# Editing a minibinder against a Streptomycetaceae HNH protein

The target was an HNH endonuclease signature motif containing protein from Streptomycetaceae.

Target sequence: MRHAEDILAKHDGPRRTRTLLLRRALSEIGVPERCDMCGTPPEWNGKPMTLEIDHVNGDWSDDRRENLRLLCPNCHAITSTWCRGGSRSREAA

Starting binder: NFDEHKKIEKKLLKLAKKLLKKAGKNPKLAKLFKIMNESFRQQFQDIIDEEDPDEDEEEEEYREARMANLLAMQADFIKKVKKKLKKQ

In silico complex, binder last:
Amino acid sequence: MRHAEDILAKHDGPRRTRTLLLRRALSEIGVPERCDMCGTPPEWNGKPMTLEIDHVNGDWSDDRRENLRLLCPNCHAITSTWCRGGSRSREAA
Amino acid sequence: NFDEHKKIEKKLLKLAKKLLKKAGKNPKLAKLFKIMNESFRQQFQDIIDEEDPDEDEEEEEYREARMANLLAMQADFIKKVKKKLKKQ
Repeated sequence: MRHAEDILAKHDGPRRTRTLLLRRALSEIGVPERCDMCGTPPEWNGKPMTLEIDHVNGDWSDDRRENLRLLCPNCHAITSTWCRGGSRSREAA
Repeated sequence: NFDEHKKIEKKLLKLAKKLLKKAGKNPKLAKLFKIMNESFRQQFQDIIDEEDPDEDEEEEEYREARMANLLAMQADFIKKVKKKLKKQ
């Protein structure tokens, strides 16, 4: 039996944790299913919309809960472009 | 399914390039449009790069659904920008 605490941790492996596994772990600990920036639920124009996982510090091996947030693709686009084109750590400050 | 999503992404990028040429008289909108479409392209590529030979059927279906979702939202963004350019 795998607990969310084992999944939502910092890893040293060479591969990313599978996105569905991370999403299940976040759901198990009660993280609301909505975009952390704009608040949109997982619905868009009457259709299902998939929220993406964003690693706040940019380290994909760091799956600690505090380093993860759920973003809709629009907010993810803003974050990934601005953070990667500018200073990732500065946004956290 | 994945191949179809990749074809659609290429079409959306072509449409975005055409629309970007027409956005020349609104440089702020043109800059935002370019940034957002490049970011959608990168998000789409990241999902492709997440492919794992050991992923099960459920993870594969989830990854495909994420690709479809990105395409729909990118298309909507292009449509919204096109509307703004018509109002100029």

All structures and effects on binding described here are a model's predictions, presumably reasonable guesses, and none was measured.

## Binder helix 2 and its surroundings

The first variant paired L20I in binder helix 1 with F40S in helix 2, and it underperformed the starting design in silico. Position 20 made no lasting target contact either way. F40 had brushed the target's P73 and N74, whereas serine made no stable contact. Binder M36 also lost the target's A77, though Q43 picked it up. Removing the ring may have loosened this patch.

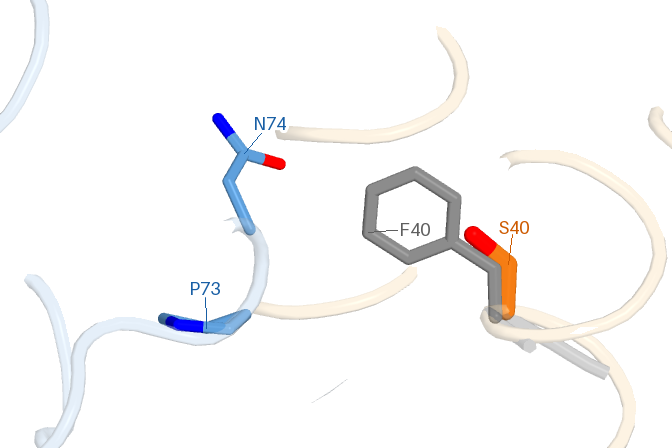
F40S beside target P73 and N74, with the old side chain gray, the new one orange and target residues blue. The close-ups each come from a single predicted structure, whose polar contacts are dashed; the discussion ignores those that don't recur across predictions.

I35D in helix 2 and E64Q in helix 3 left predicted affinity about the same, so the starting design remained the current lead. Aspartate lay against the target's T81 as isoleucine had, suggesting that this contact did not require a hydrophobic residue. Position 64 stayed clear of the target.

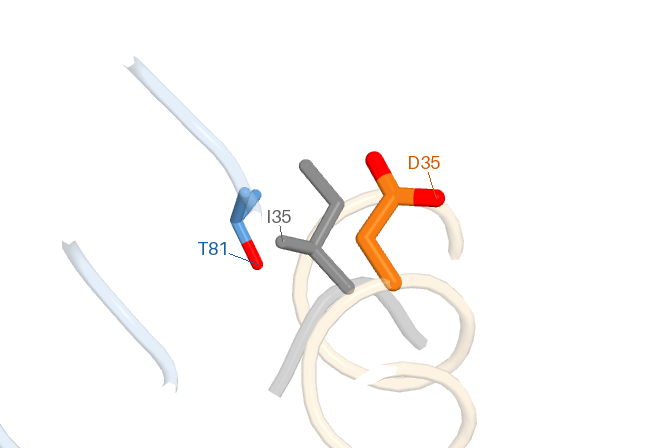
I35D beside target T81.

Combining I47H in helix 2 with E55Y in the following loop was predicted to impair binding severely. I47 had only grazed the target's E52, and E55 its R18. The variant could not be placed reliably, and those faint contacts did not explain so large a loss.

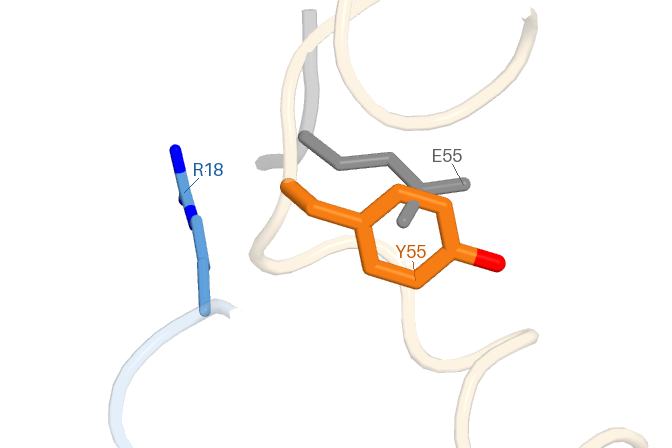
E55Y near target R18, with the variant overlaid on the earlier design's pose.

M36N and Q43Y, both in helix 2, came out far behind in the prediction, with an uncertain binding mode. M36 had rested on the target's A77, while Q43 had hydrogen-bonded to its H76 and P73 backbone. Asparagine offered less nonpolar surface, and tyrosine may have been too bulky for the site.

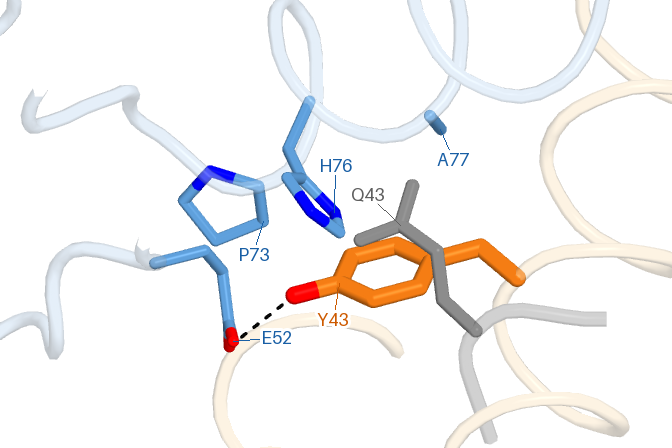
Q43Y with target E52, P73, H76 and A77.

## The loop and helix 3

With E55M in the loop and E59F and N69G in helix 3, predicted affinity hardly moved. M55 lost the faint contact with target R18, and F59 kept R18 but left L20. Glycine gave up N69's packing and backbone hydrogen bond at target T50. Elsewhere, binder D54 and Y62 lost hydrogen bonds, while E50 engaged the target's T19 more closely, perhaps compensating. The edits were not kept.

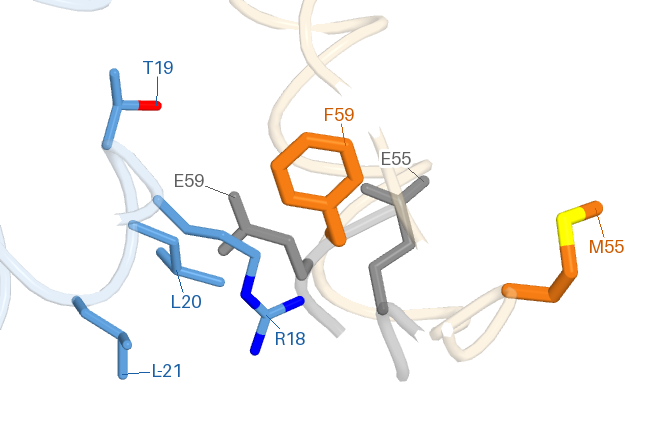
E59F and E55M with target R18, T19, L20 and L21.

The loop edit E55F, together with Y62L and A72S in helix 3, underperformed badly in silico and gave no trustworthy pose. E55 and A72 had contributed little contact, but Y62 had spanned the target's T19, L20, R23 and T50 and hydrogen-bonded to R23. Losing its broad ring and hydroxyl was the likeliest cause.

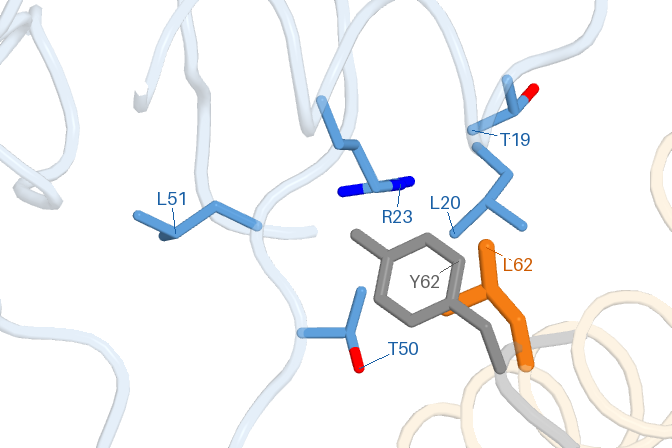
Y62L with target T19, L20, R23 and T50.

Predicted affinity decreased with D54Q in the loop and R66Y in helix 3, and the binder's placement became uncertain. D54 had made a backbone hydrogen bond to target R18. R66 had lain across the target's T19 and T50, hydrogen-bonding to T19 and forming a salt bridge with its E52. Tyrosine could not supply that positive charge, which plausibly mattered.

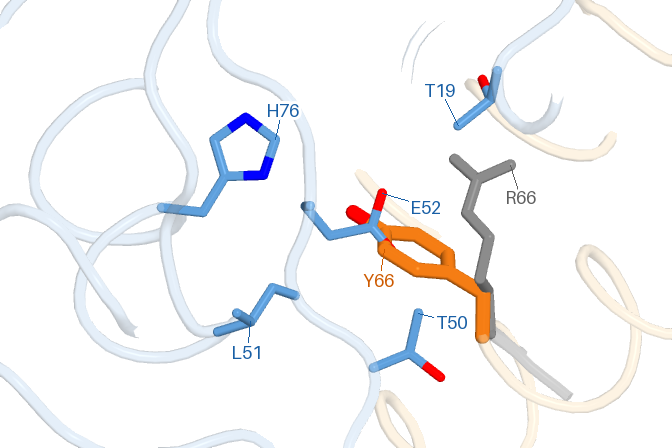
R66Y near target T19, T50 and E52, with the variant overlaid on the earlier design's pose.

A variant carrying Q43R in helix 2, P53T in the loop and E59Q in helix 3 fell far behind in the prediction, without a dependable pose. P53 had merely skimmed target R15, and E59 had leaned on R18 and L20. Since phenylalanine had been tolerated at 59, suspicion fell on the long arginine replacing Q43 beside the target's P73 and H76.

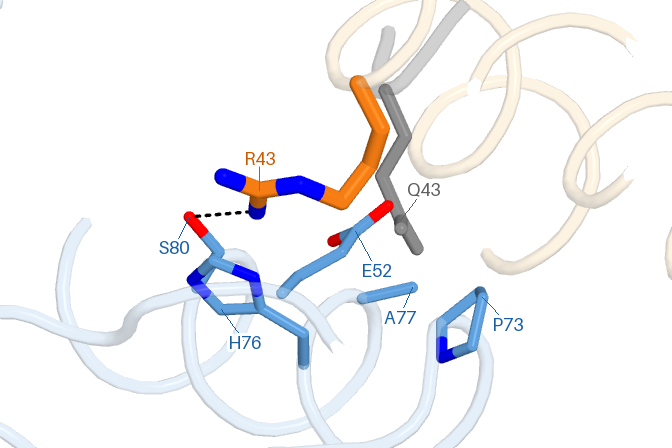
Q43R with target E52, P73, H76, A77 and S80.

E51A in the loop, with N69S and A72L in helix 3, was predicted to improve binding, and this variant became the current lead. A51 dropped a marginal contact with target R15. S69 preserved asparagine's contacts with the target's M49 and T50, including the backbone hydrogen bond, and added a hydrogen bond to T50. L72 reached the target's W44 and K47, where alanine had made no stable contact. Binder D76 also gained a hydrogen bond to W44, although D54 lost its bond to R18. Fuller coverage of the target's W44–T50 loop probably helped, but no single edit could be credited.

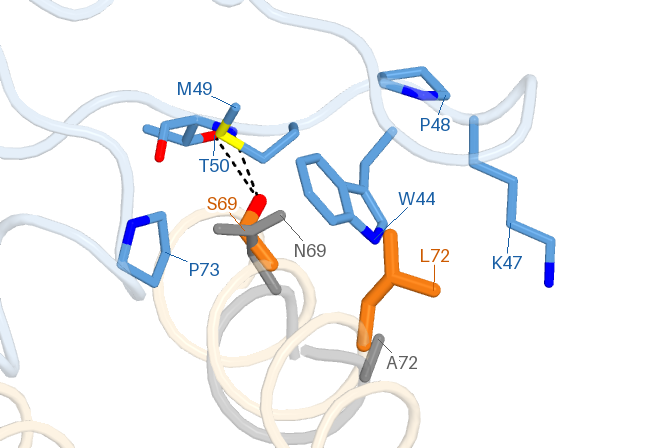
N69S and A72L with target W44, K47, M49 and T50.

## Across helices 2 and 3

Q43F in helix 2, plus Y62M and D76L in helix 3, sharply decreased predicted affinity relative to the new lead. F43 lay against the target's H76, A77 and S80 but could not make glutamine's hydrogen bonds. M62 lost the bond to target R23 and the contact with T50. L76 touched target W44 without aspartate's bonds to W44 and N45. Each edit traded hydrogen bonding for nonpolar contact, apparently a poor exchange here.

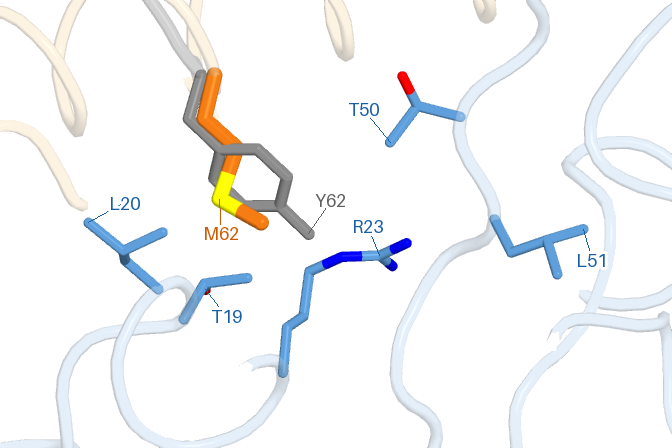
Y62M with target T19, L20, R23 and T50.

K31Q in helix 2 with A65L and R66E in helix 3 also underperformed by a wide margin in silico. Position 31 remained off the interface, and L65 gained packing against the target's P48 and T50. E66, however, left target T19 and put a negative charge beside the target's E52, arginine's former salt-bridge partner. That repulsion probably outweighed any gain from leucine.

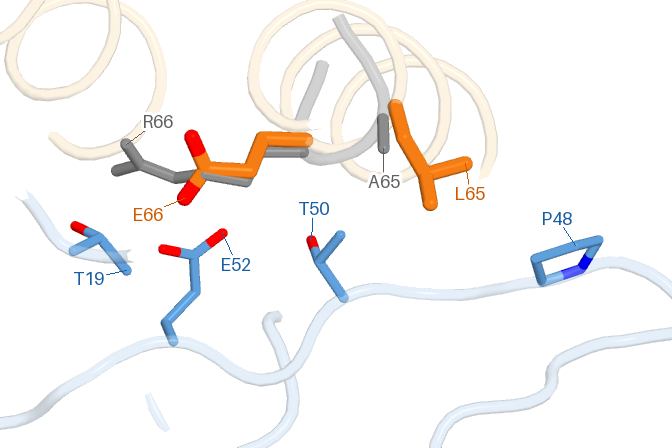
R66E and A65L with target T19, P48, T50 and E52.

I35V in helix 2 and E55D in the loop came out level with the current lead in the prediction and were not retained. The shorter valine kept target T81 but lost W82, while D55 turned a glancing contact with target R18 into a salt bridge. The changes either offset each other or mattered little.

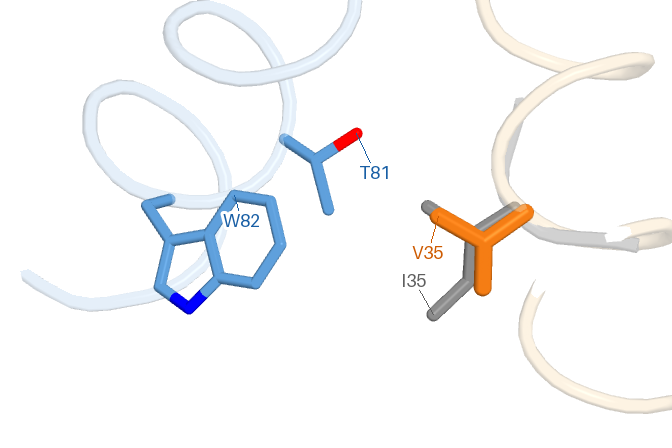
I35V with target T81 and W82.

When E55D was combined with S39I and F40T in helix 2, predicted affinity dropped steeply. D55 again paired with target R18, so the helix edits looked responsible. I39 touched the target's A77 and T81 but forfeited serine's hydrogen bond to S80, and T40 lost phenylalanine's contact with P73. Binder Q43 also lost its bond to the P73 backbone, suggesting that the helix sat less well.

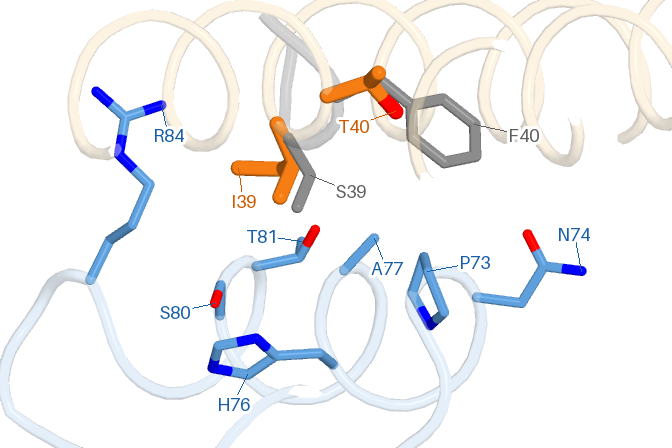
S39I and F40T with target P73, N74, A77, S80 and T81.

## Around target R18, T50 and P73

D52E in the loop and L70V in helix 3 outperformed the current lead in silico and were carried forward. Binder E52 rested against target R18 without aspartate's salt bridges to R15 and R18, but binder D54 now paired with R18. V70 settled onto target P73, which leucine had only grazed in that lead, and binder F40 and Q43 gained packing on N74 and P73, respectively. A snugger fit there may have outweighed the losses, which included one of S69's bonds to target T50.

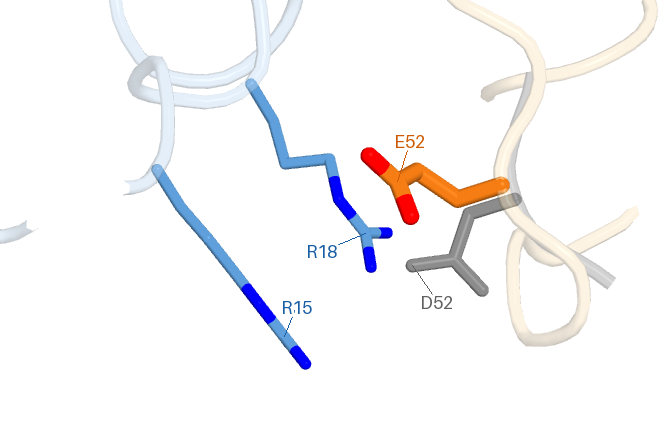
D52E with target R15 and R18.

A65N and R66M, neighbors in helix 3, were predicted to impair binding. N65 skimmed target T50 just as alanine had. M66 retained arginine's packing on T19 and T50 but lost the salt bridge to the target's E52. As with tyrosine and glutamate at this position, the missing positive charge was the likely problem.

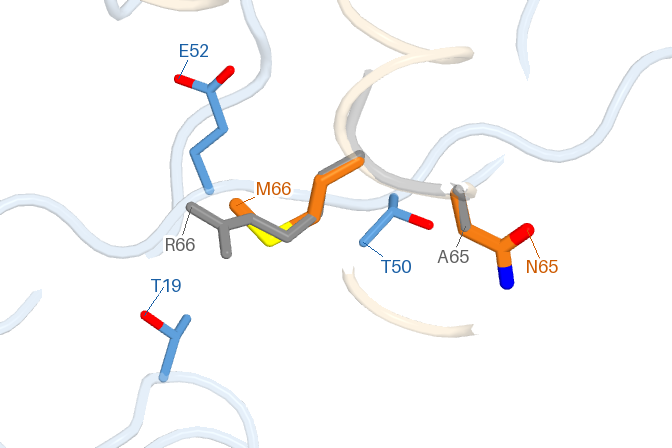
R66M and A65N with target T19, T50 and E52.

Pairing A65N with Q43T in helix 2 increased predicted affinity, and both edits were kept. N65 still had only a faint contact with target T50. T43 gave up glutamine's contacts with target P73, including the backbone bond, but hydrogen-bonded to H76 and nestled against it and the target's E52. Binder S39 lost its bond to target S80. Threonine seemed the likelier contributor, though it was never tested alone: a compact polar residue may have fitted where tyrosine, arginine and phenylalanine had not.

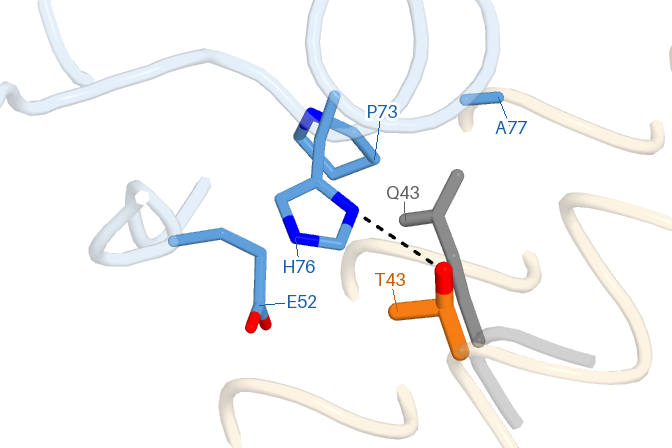
Q43T with target E52, P73, H76 and A77.

## What this target wants

That last variant was the best overall. It carried Q43T, E51A, D52E, A65N, N69S, L70V and A72L, and came out far ahead of the start in the prediction, with a confidently modelled interface.

Final binder: NFDEHKKIEKKLLKLAKKLLKKAGKNPKLAKLFKIMNESFRQTFQDIIDEAEPDEDEEEEEYRENRMASVLLMQADFIKKVKKKLKKQ

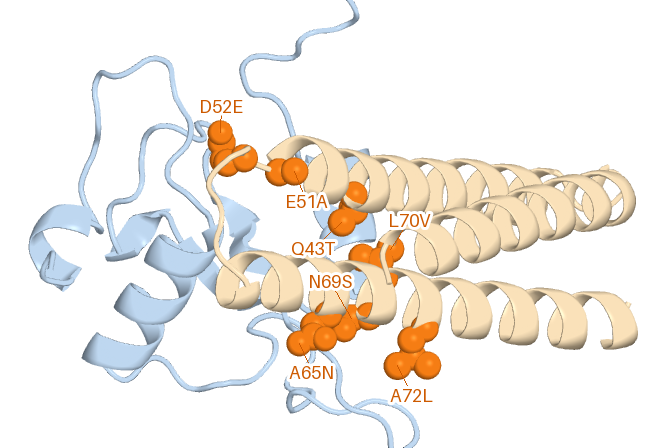
The final complex, with the target pale blue, the binder pale orange and side chains that differ from the start as orange spheres.

Mostly on the evidence of combined edits, the predictions favored arginine at binder position 66, opposite the target's E52, and tyrosine at 62, across its T19, L20, R23 and T50. Along the target's P73–T81 helix, they favored nonpolar M36, F40 and V70, with small hydroxyl-bearing residues at 39 and 43. At its W44–T50 loop, the preferred arrangement was hydrophobic L72 and M73 flanked by hydrogen-bonding S69 and D76. Acidic binder residues at 54, 58 and 59 complemented the target's R18 and R24, although 59 tolerated substitution, as did 35 and 69.

The predictions argued against large side chains at 43, loss of the positive charge at 66, removal of the rings at 40 and 62, and replacing the hydrogen-bonding residues at 39 and 76 with purely hydrophobic ones.